Engineer: The target is a DUF192 domain-containing protein from a Candidatus Woesearchaeota archaeon, and the binder is a nanobody, numbered sequentially along its chain.

Target: MITNETKSKVLAKDVIICDNVWLSMRGLMFRKELQKGQALLIDLHKDRSAGIHMFFVNFPIDVIWLNSEKLVVESIEDVKPFTLKDPKKFARYILELPKGTLKQKPVSFGDRFTFGLR

Starting nanobody: QVQLQESGGGLVQAGGSLRLSCAASGYPIDDTVHGWYRQAPGKEREFVAAIGSAGVTKYADSVKGRFTISRDNAKNTVYLQMNSLKPEDTAVYYCAAAPRNPPRDYYWGQGTQVTVSS

This is the structural model for those sequences.
Amino acid sequence: MITNETKSKVLAKDVIICDNVWLSMRGLMFRKELQKGQALLIDLHKDRSAGIHMFFVNFPIDVIWLNSEKLVVESIEDVKPFTLKDPKKFARYILELPKGTLKQKPVSFGDRFTFGLR
Amino acid sequence: QVQLQESGGGLVQAGGSLRLSCAASGYPIDDTVHGWYRQAPGKEREFVAAIGSAGVTKYADSVKGRFTISRDNAKNTVYLQMNSLKPEDTAVYYCAAAPRNPPRDYYWGQGTQVTVSS
Repeated sequence: MITNETKSKVLAKDVIICDNVWLSMRGLMFRKELQKGQALLIDLHKDRSAGIHMFFVNFPIDVIWLNSEKLVVESIEDVKPFTLKDPKKFARYILELPKGTLKQKPVSFGDRFTFGLR
Repeated sequence: QVQLQESGGGLVQAGGSLRLSCAASGYPIDDTVHGWYRQAPGKEREFVAAIGSAGVTKYADSVKGRFTISRDNAKNTVYLQMNSLKPEDTAVYYCAAAPRNPPRDYYWGQGTQVTVSS
């Protein structure tokens, strides 16, 4: 479950974790479109440059970047297939959500997130 | 260190052909997605073509049937064969690489100019 604690909003209940991405998936590449309530969570294991690519991702998504403290550092709505986006700040976590999630549940710089089964 | 260097750009008449090369180092080229992007003056960088690690290709509609992306693993080089060139193909062409790990990470080359005269 992915929750914006600052705004008391649940953004996703069904979370695909890319802590083992090379074992199962290269993120959303070659996958079917994310459904409402789903998210992909990428953990880079430290704050670093965290640009994203949409190679072979055939549907748009909303994206949130979070630092090691799980604070929002940047977000982008409607990232199109085959685009590349480079955030201005270092991040550890990249949260990929269905297009339209951020329109319904906006986030602000510095919003605190929690992840987990609970 | 990841390095990408484009070459093969130049001035060509409409209807002509060019072959762009992207020399790559610092990552396993055969386990990497590569792409070509282009940027015309005053416009955003746009997708042209991509090739996946297994050889799956994708093209922008504007270049389908005219451009071919390929990869030579032995030479650590990605190519863009551009045929039937049009003045609207005039742009700086950039090579991009997205290695398997970490997911979503990517790198740019420095660009090579292609100019198509009418």

What is the site like?

Analyst: It is mostly loops, with some helix and strand. The target offers hydrophobic side chains such as M25, F30, I52, F55, F56, F82 and L84, alongside charged R48, K85, D86 and E96. All structures and binding changes here are computed, and none is confirmed by measurement.

Engineer: The first design combines V56→I in CDR2 with R100→N and R104→G in CDR3. The starting nanobody has no reliable pose, so its contacts are unknown. Are these swaps likely to harm binding?

Analyst: Yes, likely harmful. The variant cannot be placed reliably either, so no contacts explain the decline. The starting nanobody remains the parent, the best design so far, on which new swaps are made.

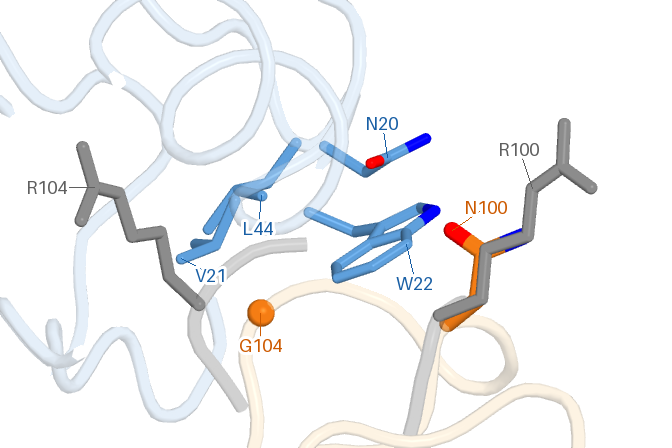
Binder swaps R104→G and R100→N, with the old binder laid onto the new pose, old side chains in gray, new ones in orange, and target N20, V21, W22 and L44 in blue. Here and below, any dashes link polar atoms that lie close in one sampled model; the text follows the consensus of the predictions, so the two can differ.

Engineer: Y106→F changes a CDR3 residue whose contacts are also unknown. Would you classify it as affinity-enhancing, affinity-reducing or neutral?

Analyst: Affinity-enhancing, by a large predicted margin, and it becomes the parent. The nanobody now takes a definite pose, with F106 against target G51, I52, L84, K85 and D86. Only a hydroxyl is removed, which suggests that this spot suits an aromatic ring but lacks room or a hydrogen-bond partner for a polar tip.

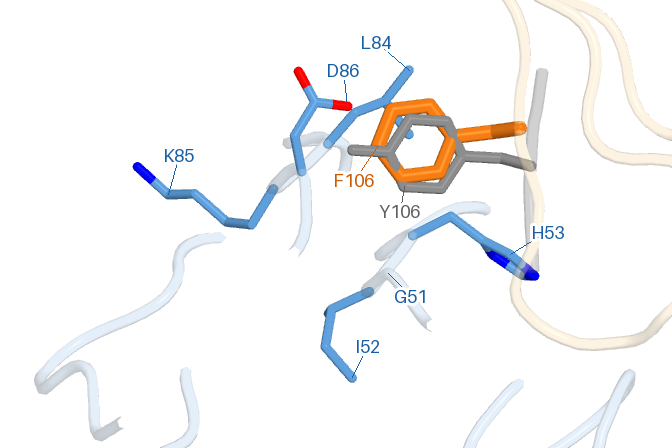
Binder Y106→F among target G51, I52, H53, L84, K85 and D86.

Engineer: Binder G52 grazes target F56, P103 rests on target S24, and R104 lies against target I42 while forming a salt bridge with E96. Would G52→M, P103→S and R104→K together make a stronger or weaker binder?

Analyst: Much weaker, the prediction says, with no dependable pose left. Lysine may fail to reproduce arginine's reach and pairing geometry, and serine may loosen the loop, but no single swap can be blamed.

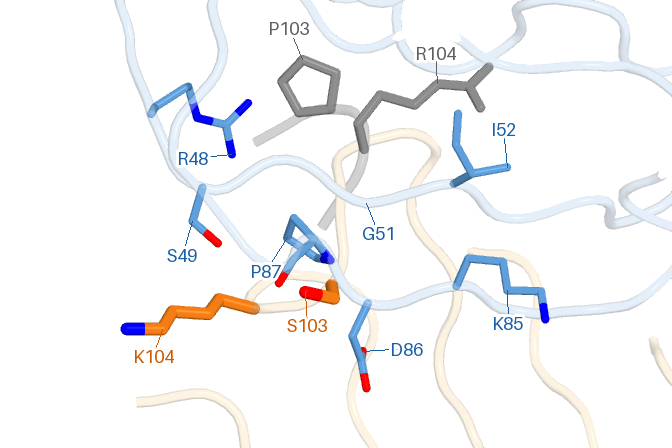
Binder R104→K and P103→S, laid onto the parent's pose, near target R48, S49, G51, I52, K85 and D86.

Engineer: Binder F106 sits against target G51, I52 and L84 through D86. Might F106→L be expected to bind more poorly?

Analyst: Yes, far poorer binding is expected, and the pose becomes uncertain. Leucine is hydrophobic too, so greasiness alone seems insufficient. The broad, flat ring probably fills this surface in a way that a smaller, branched side chain cannot.

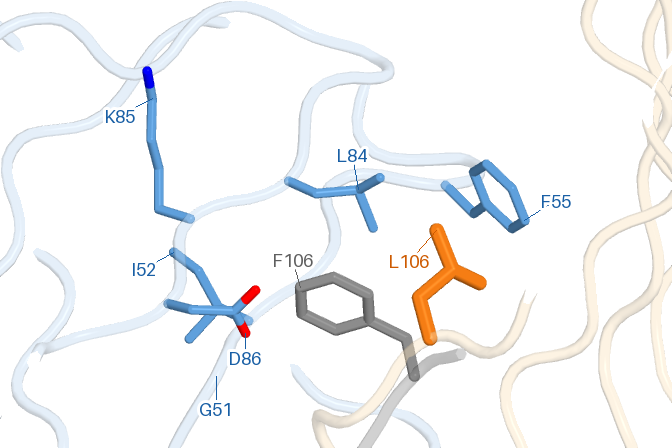
Binder F106→L beside target G51, I52, F55, L84, K85 and D86.

Engineer: G52→S replaces the CDR2 glycine that brushes target F56. Compared with the parent, which binds more tightly?

Analyst: The variant is predicted to, and it becomes the parent. Binder S52 makes fuller contact with target F56. Glycine has no side chain, so even a small one probably helps by giving that ring something to lean on.

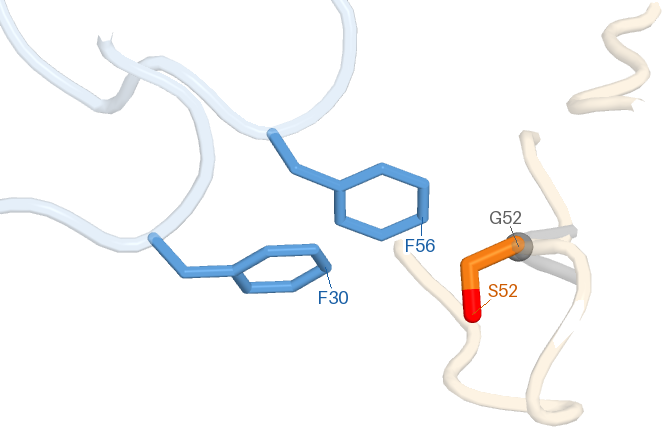
Binder G52→S with target F30 and F56.

Engineer: In CDR1, G35 just reaches target F55. Should I prioritize G35→M when choosing binders to make?

Analyst: No, deprioritize it; predicted binding falls sharply, and the nanobody has no settled placement. A light contact need not mean spare room. Methionine may crowd target F55 or disturb the nanobody's own packing.

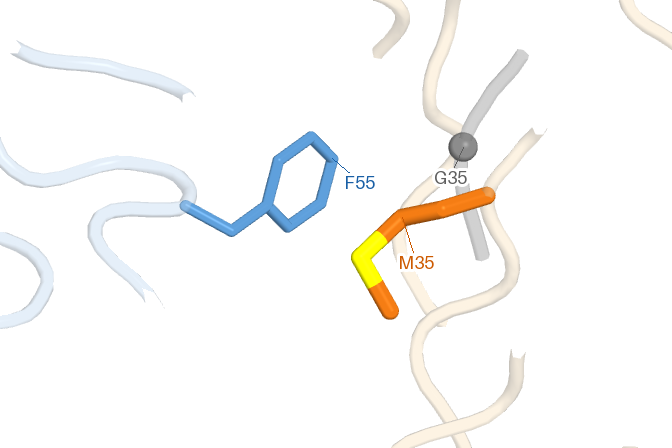
Binder G35→M next to target F55.

Engineer: A96, at the base of CDR3, skims target L84. Is A96→V likely to be harmful?

Analyst: No, likely neutral, so the parent stays. The valine meets target F55 and L84, but elsewhere binder D105 loses its salt bridge to target R48. The gain and the loss may offset each other.

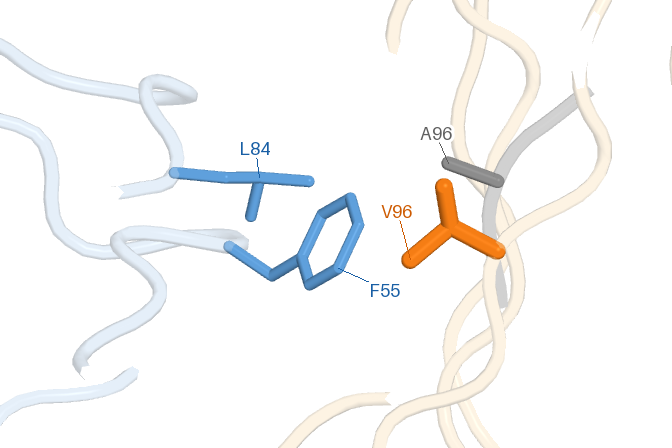
Binder A96→V with target F55 and L84.

Engineer: Binder S52 rests against target F56. How would you classify S52→K for affinity?

Analyst: Neutral in the prediction, and serine is kept. Lysine also lies against target F56, presumably through the carbons of its stem, so its extra length and charge appear to add nothing.

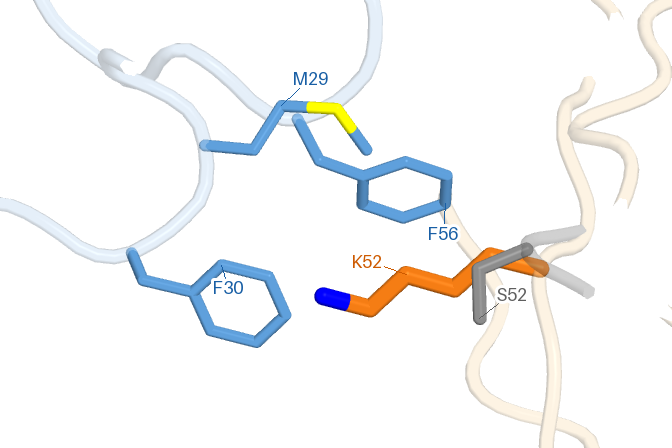
Binder S52→K near target M29, F30 and F56.

Engineer: R100 in CDR3 leans on target M25. If R100→L were made, would you call the result stronger or weaker?

Analyst: Neither; modelled binding is comparable, and the swap is not carried forward. Leucine keeps the contact with target M25, which suggests that this contact uses arginine's hydrocarbon portion and does not need its charge.

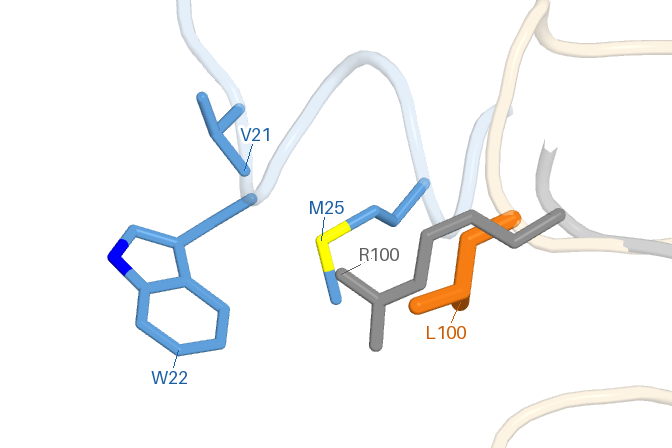
Binder R100→L beside target V21, W22 and M25.

Engineer: Binder P102 makes glancing contact with target R48. Might P102→R bind more poorly?

Analyst: Yes, poorer binding is expected. The new arginine finds no lasting partner on the target. A positive charge near target R48 may be repelled, and losing proline's backbone restraint may also unsettle CDR3.

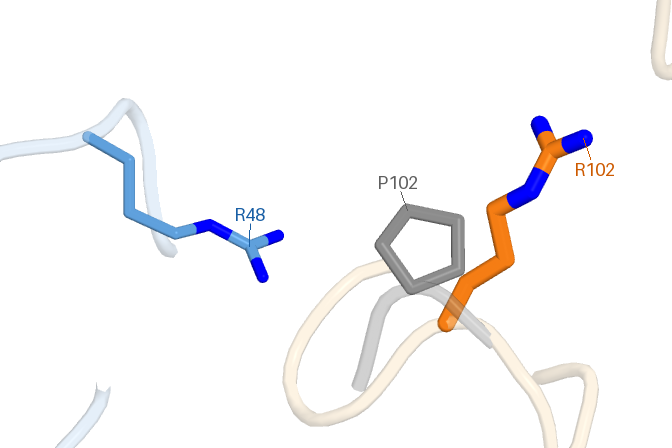
Binder P102→R with target R48.

Engineer: Binder A50, in CDR2, nestles against target F55, F56 and F82. Which binds more tightly, A50→I or the parent?

Analyst: The parent, by prediction. Isoleucine touches the same rings, but binder V33 loses target F56 and binder A98 loses target H53. Alanine seems to fit already, and added bulk probably props neighboring surfaces apart.

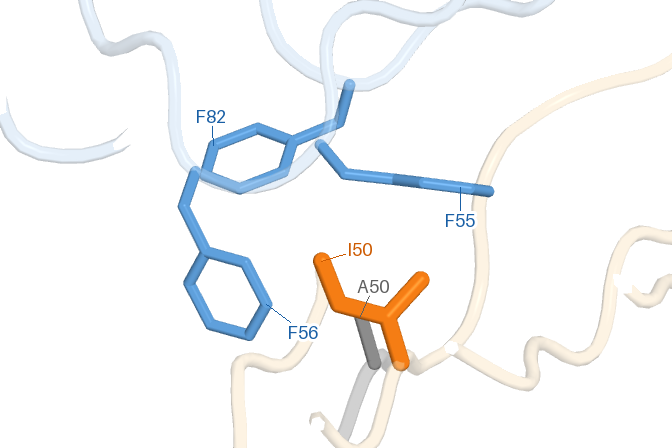
Binder A50→I among target F55, F56 and F82.

Engineer: In CDR1, V33 contacts target F55 and F56, and H34 grazes F55. In CDR3, D105 forms the salt bridge with target R48. Should I prioritize a design with V33→P, H34→V and D105→S?

Analyst: Yes, prioritize it; predicted binding rises, and it becomes the parent. Binder P33 lies against target M29 and F55, V34 still only grazes F55, and S105 has no consistent contact. Binder V56 also gains target F30, and R104 gains target G51. Better packing may outweigh the lost salt bridge, though the credit belongs to the combination.

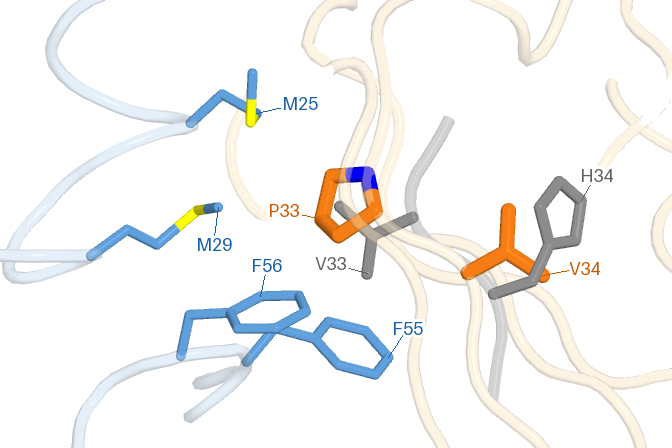
Binder V33→P and H34→V near target M25, M29, F55 and F56.

Engineer: In this parent, P102 still only brushes target R48. Is P102→I likely to harm binding?

Analyst: Yes, likely harmful. Isoleucine holds no steady contact. Binder P33 gains target F56, R104 gains target I52, and W108 gains a hydrogen bond to target D86. However, binder V56 loses target F30, R100 loses target V21, and R104 loses its hydrogen bond to the backbone of target S24. With arginine also unfavorable here, proline may be supporting the shape of this version of the loop.

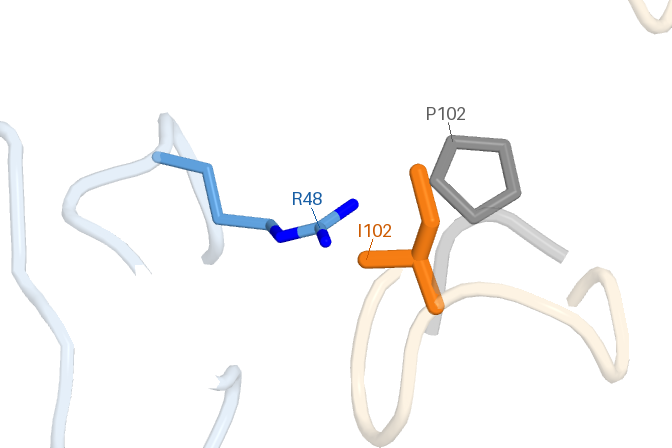
Binder P102→I with target R48.

Engineer: Binder D31 lightly touches target W22 and M25, S52 meets target F30 and F56, and F106 lies against target G51 through H53 and L84 through D86. How would you classify D31→Y, S52→D and F106→G together?

Analyst: Strongly affinity-reducing in the prediction, with no trustworthy pose. Removing the F106 ring is a plausible cause, given the leucine result, but the other swaps could contribute as well.

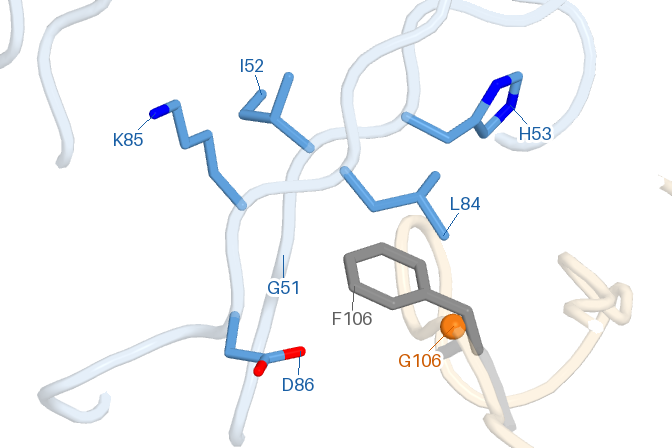
Binder F106→G, laid onto the parent's pose, with target G51, I52, H53, L84, K85 and D86.

Engineer: P99 in CDR3 just reaches target M25. Would P99→L give a stronger or weaker binder?

Analyst: Neither; computed binding is comparable, so the parent stays. Leucine makes no stable contact. Binder N101 gains a hydrogen bond to target R48, P102 settles against that arginine, and P33 gains target F56. Meanwhile binder R100 loses target W22, P103 loses target V21, and R104 loses its hydrogen bond to target S24. The loop seems to trade contacts evenly.

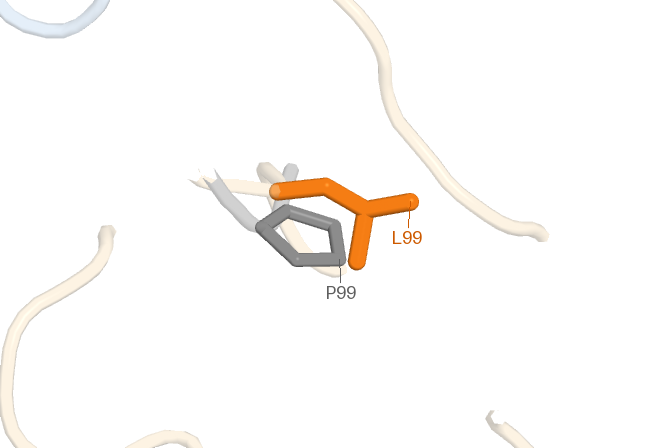
Binder P99→L, with no target residue close enough to draw.

Engineer: D31 in CDR1 skims target W22 and M25. Might D31→N be expected to bind more poorly?

Analyst: Yes, poorer binding is expected. Asparagine only brushes target M25. Binder P33 gains target F56, while binder R104 loses target A50 and G51. The negative charge may help indirectly, but the local contacts do not explain the result.

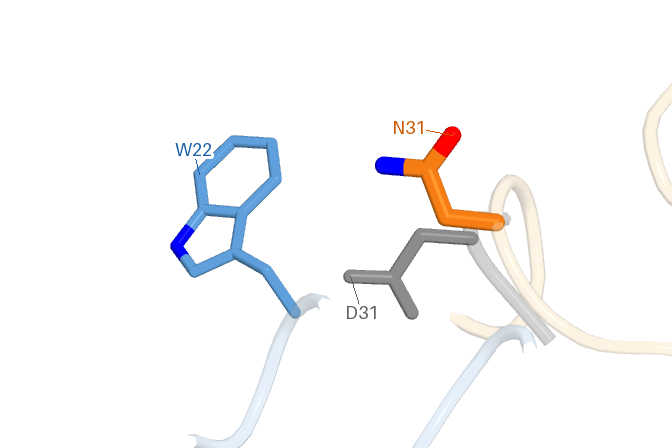
Binder D31→N beside target W22.

Engineer: Binder P99, N101 and P102 lightly touch target M25, V21 and R48, respectively. Compare a design carrying P99→S, N101→E and P102→I with the parent: which binds more tightly?

Analyst: The variant is predicted to, and its swaps are kept. Binder S99 and E101 only graze target M25, but I102 now rests against target R48. Binder P33 gains target F56, P103 gains target I42, and R104 gains target I52, while R100 leaves target V21, W22 and M25. Since P102→I alone was unfavorable, its new neighbors probably reshape the loop to accommodate it, though their separate contributions are unknown.

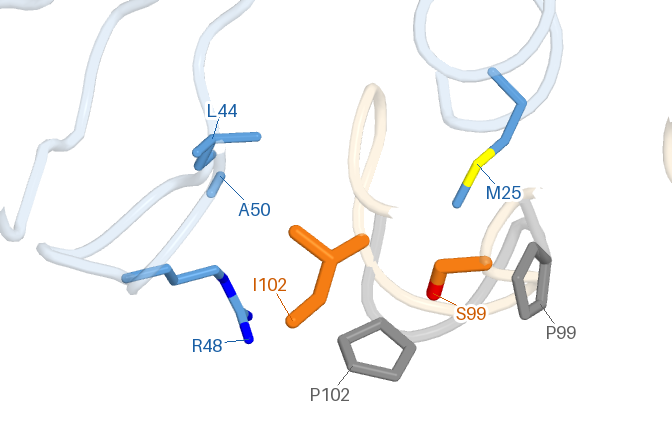
Binder P102→I and P99→S near target M25, L44, R48 and A50.

Engineer: Which design is best overall?

Analyst: That last one, which has a confident modelled interface and is predicted to bind far better than the start. It carries V33→P, H34→V, G52→S, P99→S, N101→E, P102→I, D105→S and Y106→F.

Final nanobody: QVQLQESGGGLVQAGGSLRLSCAASGYPIDDTPVGWYRQAPGKEREFVAAISSAGVTKYADSVKGRFTISRDNAKNTVYLQMNSLKPEDTAVYYCAAASREIPRSFYWGQGTQVTVSS

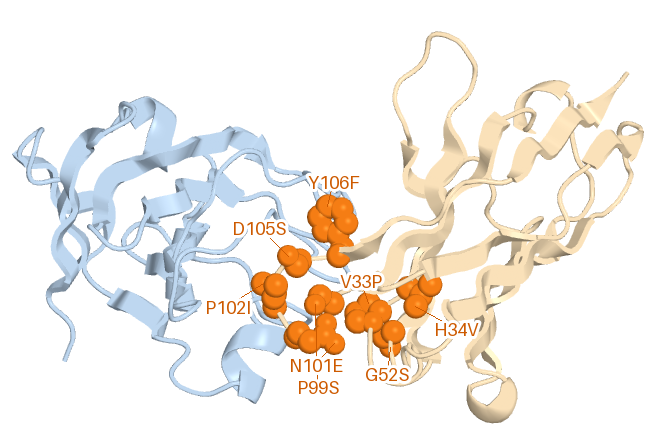
The whole final complex, with the target in pale blue, the binder in pale orange and side chains that differ from the start as orange spheres.

Engineer: What does this target want from a binder?

Analyst: The predictions favor closely fitted hydrophobic packing. The clearest preference is phenylalanine at binder position 106, against target I52, H53 and L84 through D86. Nearby, binder R104 lies along target I42, I52 and I94, forms a salt bridge with E96 and makes a backbone-to-backbone hydrogen bond with H53, while binder P103 covers target S24, M25, I42 and L44. Both look worth keeping, although neither was changed alone.

The target's phenylalanines, F30, F55, F56 and F82, form another patch, met by binder P33, A50, S52, V56, K58 and A98 and by framework Y37 and F47. Framework W108 adds packing against target L84 and a hydrogen bond to D86. Around the phenylalanines, the predictions favor glycine at binder position 35, alanine at 50, and serine or lysine over glycine at 52.

They argue against bulk at binder positions 35 and 50, against adding a hydroxyl or removing the ring at 106, and against asparagine in place of D31. They also disfavor arginine or isoleucine as a lone swap at 102, where isoleucine is favored only in the company of S99 and E101.